# Side-chain swaps in a minibinder against a copper-transporting P-type ATPase

The target was a copper-transporting P-type ATPase from Pseudomonadota, and the sequence used may represent a single domain of it.

Target sequence: MITFEVNDMTCGHCVSTITKALKATDKDARVAIDLASHRVQVEPTSADAEELAEAIKDAGYTPVPVQAGPTAPDKLAGSCCGNCH

Starting minibinder, 93 residues: SLKSAREIAEEIFRDHEEFFATIERLAGISLGDLRRRLEELKKAPSAEGLIALGNAAMMRYERAKGLAPQEVLDQNARIWDKIDAYIEALKNQ

The predicted pose of the binder on its target:
Amino acid sequence: MITFEVNDMTCGHCVSTITKALKATDKDARVAIDLASHRVQVEPTSADAEELAEAIKDAGYTPVPVQAGPTAPDKLAGSCCGNCH
Amino acid sequence: SLKSAREIAEEIFRDHEEFFATIERLAGISLGDLRRRLEELKKAPSAEGLIALGNAAMMRYERAKGLAPQEVLDQNARIWDKIDAYIEALKNQ
């Protein structure tokens, strides 16, 4: 799974444009988009991260690769306690 | 060949009905106000109205659930393809 942050993605039309660009590059890819966090998740079948990033760039948007959270995804699921650890 | 603007608008209306039902099911929200706007657009179609409705539907989903799965993205993309075709058809008529 490849994740991009696309901070200039702001509306439903932007979402459709990015979706189409990714599917044009990798027809069988699975795409999920979170507009509020500006995240685009792609499960590719034939393209690599550079090809997918170029597709988003060619669509007129600025992709930034994002790595998976390295340490504690279940803490992100609602157990964030700063000084109350 | 090219479809008329009216034929394209009718496809957009059906796609919106499906999209609203998908959003209501997946996000657990009611889109009654958007359905009312859709009925008004059926009586008097306009590019501005279709654009506004397409954006509103996607924003409602994002506000309620955040991450839009493939089913939502595919329906959103299908609607926007047809909105673009509708606008182009209006230029040729």

The target site combined a helical face (Gly12, His13, Val15, Ser16, Lys20) with a strand (Val31 to Asp34) leading into a loop (Leu35, Ala36). The binder faced it with helix 3, helix 4 and their connecting loop. All structures and binding effects here were computed, so experiments might tell a different story. Each design was made from, and compared with, the best one so far, the incumbent.

## Design 1: G54A

G54A improved predicted affinity and was kept. Neither glycine nor alanine at this helix 3 position made a lasting target contact, though binder Glu62 shifted from target Asp34 and Leu35 toward Ala36. Alanine may have steadied the helix, but the contacts offered no clear explanation.

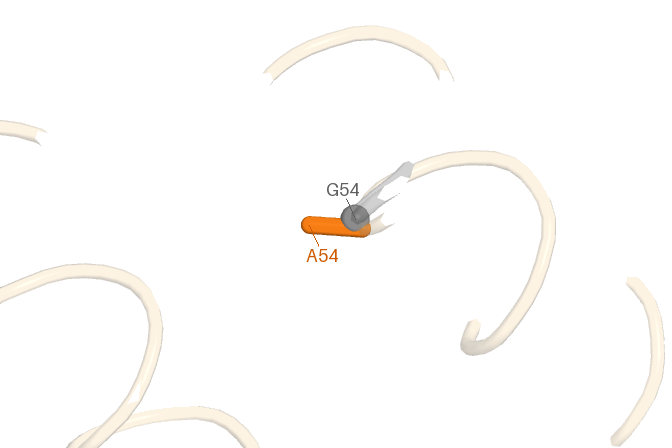
G54A, with the old side chain gray and the new one orange; target residues, blue in other close-ups, are too distant to appear. Only one of the repeated predictions is pictured each time, with dashes for its possible hydrogen bonds; only those that persist from model to model count as bonds in the text.

## Design 2: E62Y

The way I see it, E62Y was a loss for predicted binding. Binder Glu62, on helix 3, had touched target Ala36 and sat near the like-charged Asp34. Tyrosine removed that repulsion, lay against target Ile33, Asp34 and Leu35, and hydrogen-bonded to the Ile33 backbone. Those contacts looked attractive, so I suspect the ring's bulk carried a cost.

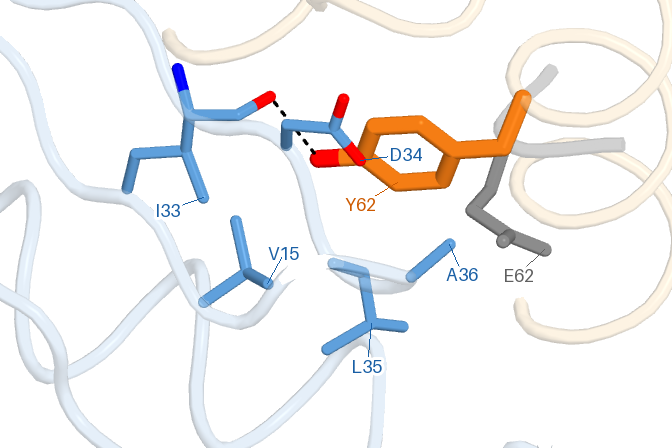
E62Y beside target Val15 and Ile33 through Ala36.

## Design 3: W80Y

Against the incumbent, the computed binding outcome for W80Y was a large loss. Binder Trp80, on helix 4, had covered target Gly12, His13 and Ser16. The tyrosine variant could not be placed reliably on the target. Glycine leaves a helix's backbone exposed, and tryptophan's broader ring probably covered that patch better.

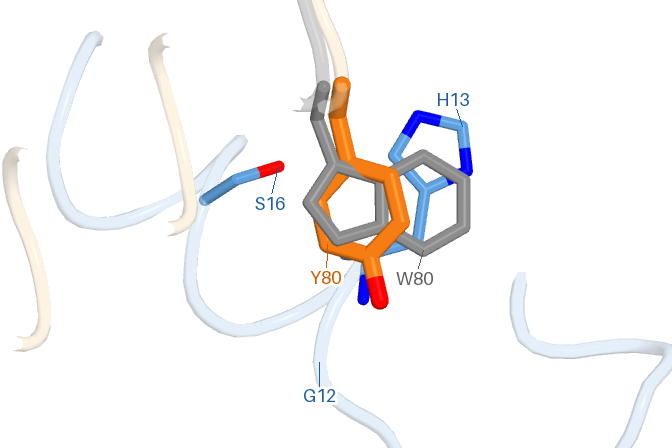
W80Y overlaid on the earlier pose, with target Gly12, His13 and Ser16.

## Design 4: A77T

A77T raised predicted affinity and became part of the incumbent. On binder helix 4, alanine had reached only target Ser16, whereas threonine touched both Ser16 and Lys20. Its short, branched side chain apparently filled spare room beside these polar residues.

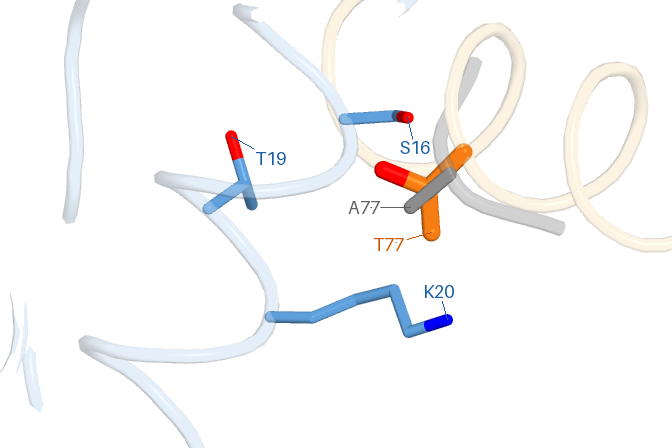
A77T with target Ser16, Thr19 and Lys20.

## Design 5: T77Y

I read T77Y as a large loss for modelled binding. Tyrosine kept the contact with target Lys20 but gave up Ser16. Binder Asp81 also stopped packing against target Lys20, and binder Asp84 lost its hydrogen bond to target His13. The space that accepted threonine was probably too small for a ring.

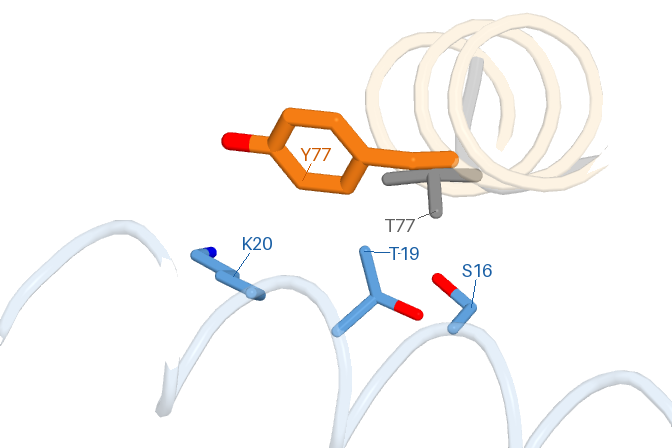
T77Y with target Ser16, Thr19 and Lys20.

## Design 6: L67A

The predicted binding outcome for L67A was a loss. From the binder's loop, Leu67 had spanned target Ala32, Ile33, Asp34 and Gln41. Alanine reached only Asp34, suggesting that leucine's nonpolar length was useful for covering the strand surface.

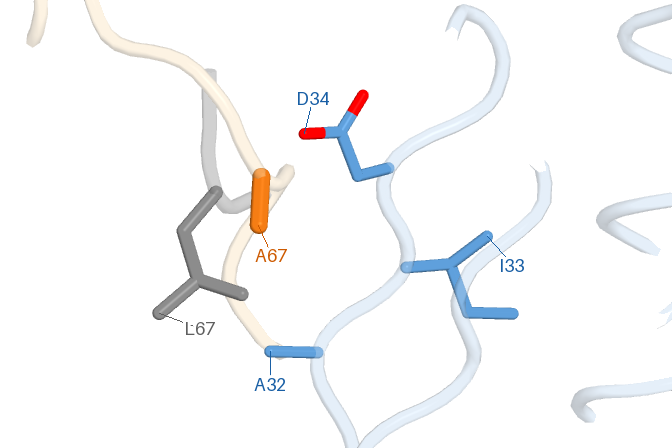
L67A against target Ala32, Ile33 and Asp34.

## Design 7: E62D

E62D improved expected affinity and was carried forward. Like glutamate, aspartate rested against target Leu35 and Ala36 and hydrogen-bonded to the Ala36 backbone, but it added a bond to the Leu35 backbone. It also sat near the negative charge of target Asp34. Presumably the shorter side chain's fit outweighed that repulsion.

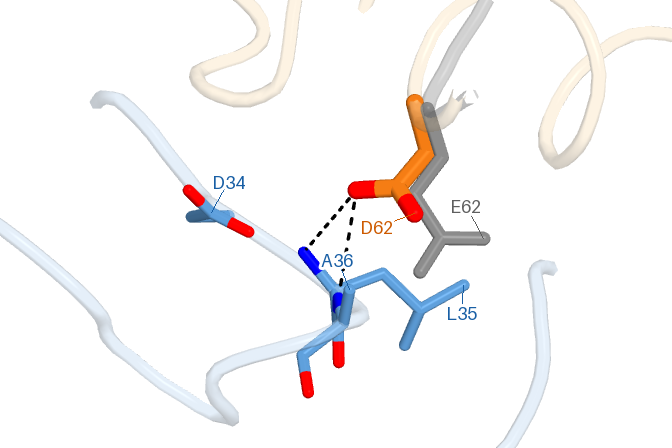
E62D beside target Asp34, Leu35 and Ala36.

## Design 8: G32A

To my eye, G32A was a non-event for predicted binding, and it was not kept. This position on binder helix 2 made no persistent target contact with either residue. Replacing a helical glycine with alanine was evidently no automatic benefit.

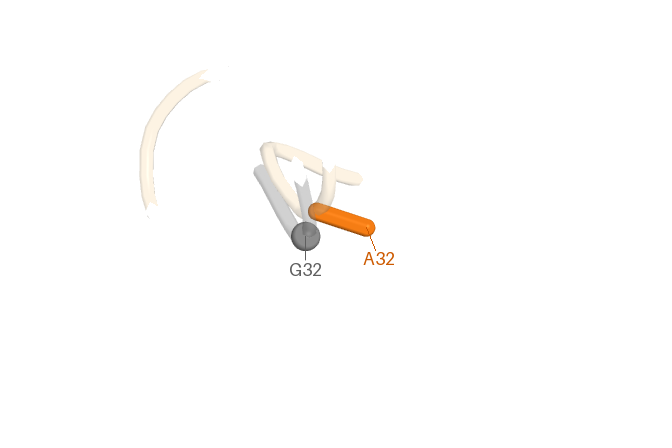
G32A, with no target residue near enough to draw.

## Design 9: L73Y

Relative to the incumbent, L73Y brought a large loss in computed binding. Binder Leu73, on helix 4, had nestled against target Val31, Ala32 and Ile33. With tyrosine, no trustworthy arrangement of the complex emerged. A longer, rigid ring with a polar tip may not have fitted against the strand.

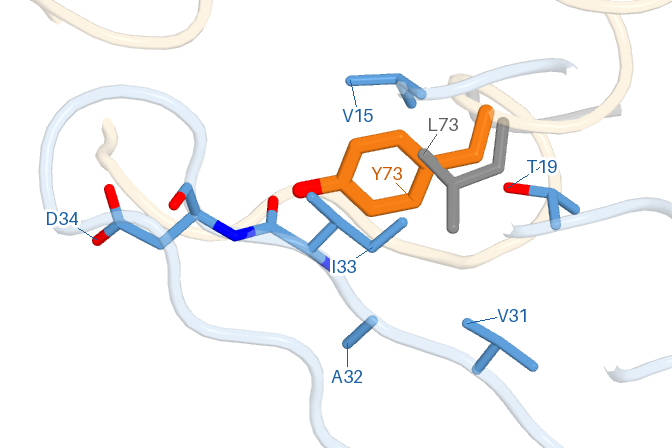
L73Y overlaid on the earlier pose, with target Val15, Thr19 and Val31 through Asp34.

## Design 10: M59L and L73F

Together, M59L and L73F sharply weakened predicted affinity. Binder Met59, on helix 3, had only grazed target Leu35, while binder Leu73 had lain along the target strand. The variant's placement was too uncertain to assign new contacts. After L73Y, I suspect the ring, though the pairing left M59L's share unknown.

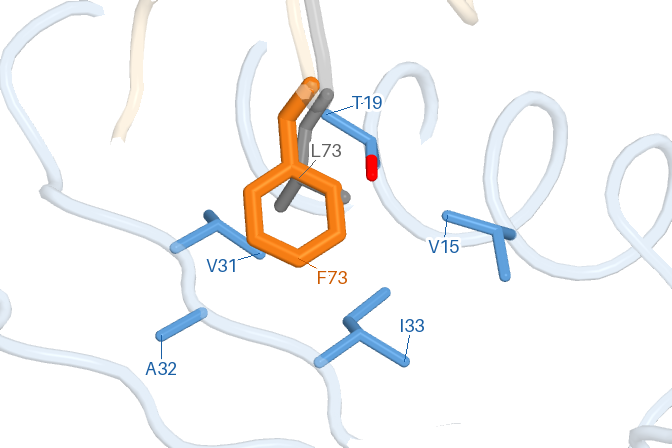
L73F with target Val15, Thr19 and Val31 through Ile33.

## Design 11: L50F and D62S

As I see it, L50F with D62S was a gain for predicted binding, and both swaps joined the incumbent. Binder position 50, on helix 3, had no stable target contact before or after. Serine at 62 removed the charge next to target Asp34 and still touched Leu35 and Ala36, keeping the backbone hydrogen bond only to Leu35.

Nearby, binder Met58 picked up target Val15 and Leu35, and binder Met59 reached target Ala36, while binder Asp81 lost packing against target Lys20. A small, neutral residue may have let helix 3 settle in, but neither swap was tested alone.

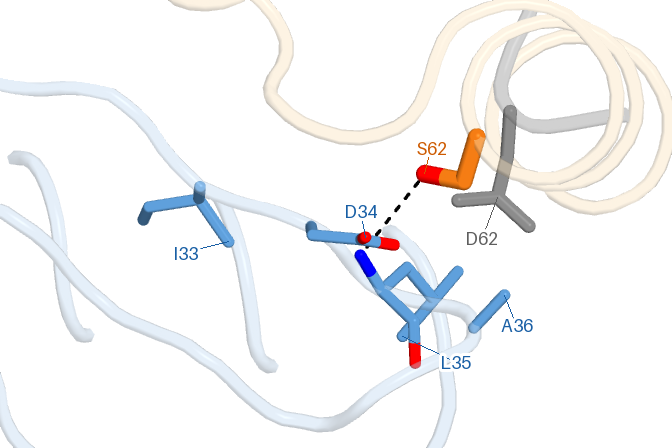
D62S beside target Ile33 through Ala36.

## Design 12: S62W

The modelled binding outcome for S62W was a large loss. Tryptophan touched target Cys11, Gly12, Val15 and Leu35, and bonded to the backbone of Ile33 instead of Leu35. Meanwhile, binder Asn55 lost its hydrogen bond to target Gly12, and binder Met58 left target Gly12 and Val15. The ring seemed to gain contacts at its neighbours' expense.

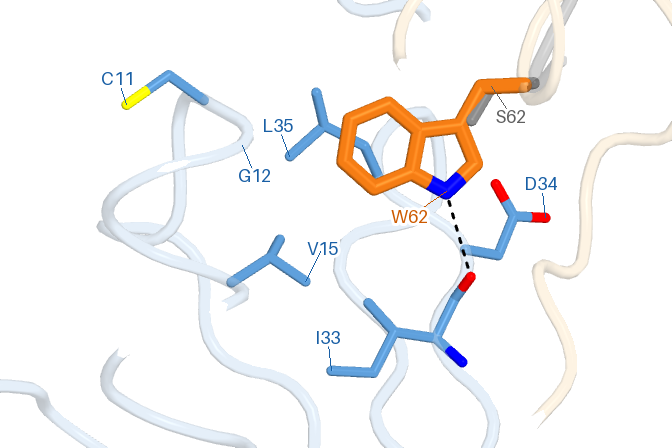
S62W among target Cys11, Gly12, Val15 and Ile33 through Leu35.

## Design 13: D84E

D84E left predicted affinity about as it was, so aspartate stayed. On binder helix 4, Asp84 had just brushed target His13, and the longer glutamate formed a hydrogen bond to it. Competition from water and the cost of ordering a flexible side chain may have cancelled the benefit.

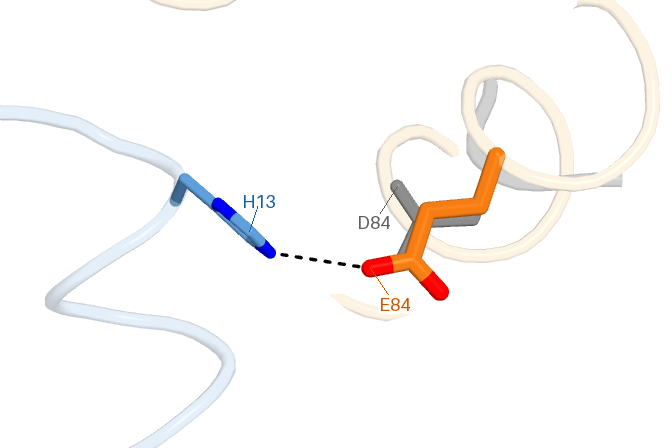
D84E with target His13.

## Design 14: L67D and A68V

I count L67D with A68V as a large loss for computed binding. In the binder's loop, aspartate traded leucine's broad packing for a hydrogen bond to target Gln41 and a like charge near target Asp34. Valine preserved the backbone-to-backbone bond with target Ile33 and added packing there. Binder Met58 also lost target Gly12 and Val15. Given L67A, losing leucine probably mattered, though valine could have contributed.

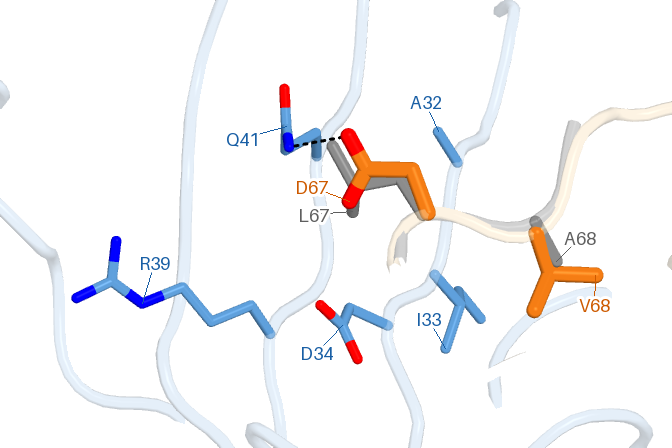
L67D and A68V with target Ala32 through Asp34, Arg39 and Gln41.

## Design 15: A68S and L73H

Compared with the incumbent, A68S plus L73H gave a large loss in predicted binding. Both new side chains hydrogen-bonded to the backbone of target Ile33, and the existing backbone pairing survived. However, histidine lacked leucine's contact with target Val31, and binder Met58 lost target Val15. Extra polar bonds apparently could not replace nonpolar packing, although the two swaps' effects were not separated.

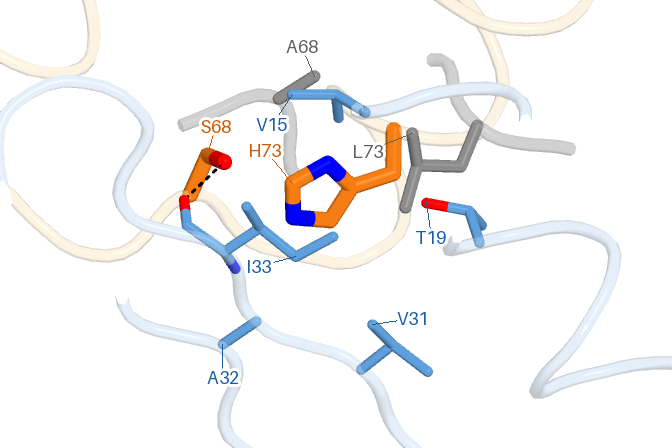
A68S and L73H with target Val15, Thr19 and Val31 through Ile33.

## Design 16: G66I

G66I greatly weakened expected affinity. Binder Gly66 had skimmed target Ile33 and Asp34, while isoleucine held no consistent contact. Binder Met58 lost target Val15, and both it and binder Met59 lost target Leu35. Glycine allows backbone angles that isoleucine resists, so this loop may have needed it to position helix 3.

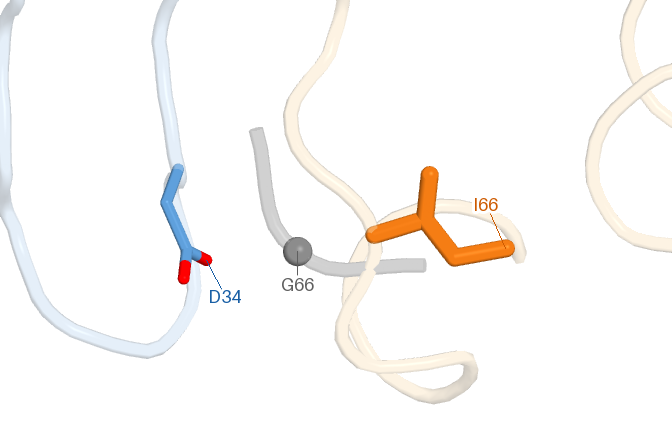
G66I near target Asp34.

## Design 17: N76G

My reading is that N76G was a loss for modelled binding. Binder Asn76, on helix 4, had hydrogen-bonded to the backbone of target Gly12, and glycine offered no replacement. Binder Met58 also lost target Gly12 and Val15. New contacts from binder Leu73 to target Thr19 and binder Thr77 to target Ser16 seemingly did not compensate, and glycine may have loosened the helix too.

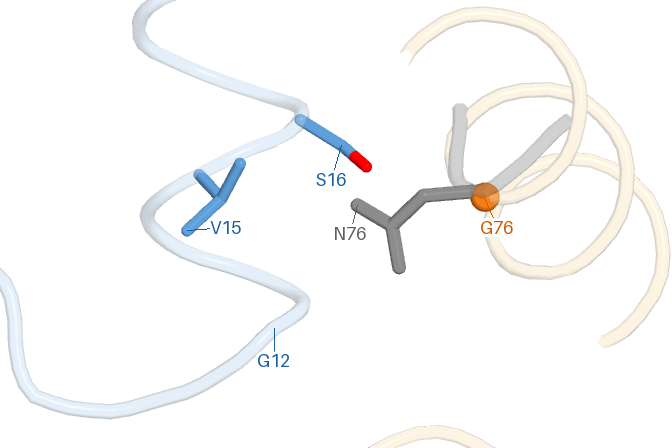
N76G with target Gly12, Val15 and Ser16.

## Design 18: M59W

The predicted binding outcome for M59W was a wash, and methionine stayed. Both side chains lay against target Leu35 and Ala36. Binder Ser62 gained hydrogen bonds to target Asp34 and Ala36 but lost its packing against the latter, and binder Met58 lost target Val15. There appeared to be room for a ring, with no net reward.

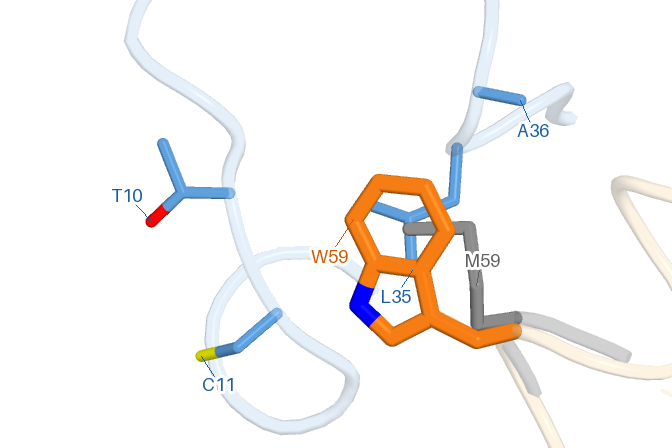
M59W with target Thr10, Cys11, Leu35 and Ala36.

## Design 19: N55Y

N55Y lowered predicted affinity. On binder helix 3, Asn55 had hydrogen-bonded to the backbone of target Gly12. Tyrosine instead leaned on target Cys11 and Leu35, while binder Met58 lost target Gly12, Val15 and Leu35. The new packing was probably a poor trade for a polar anchor and a well-seated methionine.

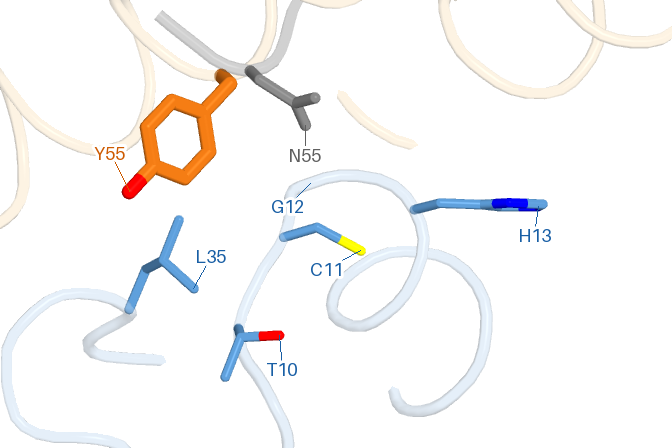
N55Y with target Thr10 through His13 and Leu35.

## The final design: L50F, G54A, E62S and A77T

Design 11 was the overall best, carrying G54A, A77T, L50F and serine at position 62, reached by way of aspartate. Its predicted binding was far better than the starting binder's, and its interface was modelled with confidence.

Final sequence: SLKSAREIAEEIFRDHEEFFATIERLAGISLGDLRRRLEELKKAPSAEGFIALANAAMMRYSRAKGLAPQEVLDQNTRIWDKIDAYIEALKNQ

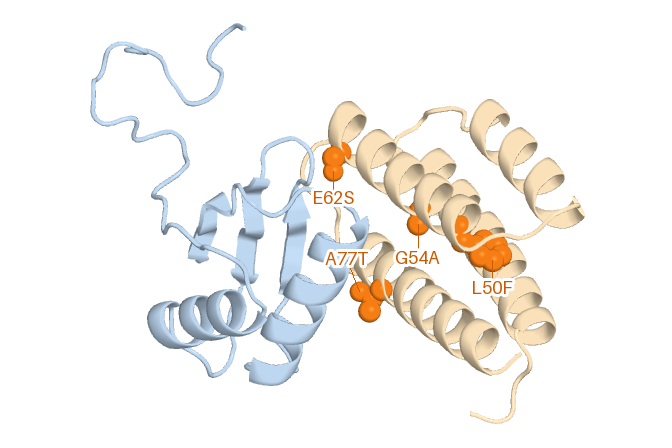
The final complex, with the target pale blue, the binder pale orange and side chains that differ from the start as orange spheres.

## What this target wants from a binder

At the target's helix, the predictions favored binder Trp80 covering target Gly12, His13 and Ser16, with binder Asn55, Asn76 and Trp80 all hydrogen-bonding to the Gly12 backbone. A compact threonine suited binder position 77, and binder Asp81 supplied a salt bridge to target Lys20.

Along the target's strand, they favored leucines at binder positions 67 and 73, glycine at 66, and a loop that paired the backbone of binder Ala68 with target Ile33. Near target Leu35 and Ala36, they favored a small hydrogen-bonding residue at binder position 62, alongside nonpolar packing from binder Met58 and Met59. Met58 was never swapped, but it lost contacts in many of the poorer designs.

The predictions argued against aromatic rings at binder positions 55, 62, 73 and 77, against shrinking 67, 76 or 80, and against trading the leucines' packing for polar contacts. An added hydrogen bond was no guarantee of better predicted binding, especially when neighbouring residues lost their hold.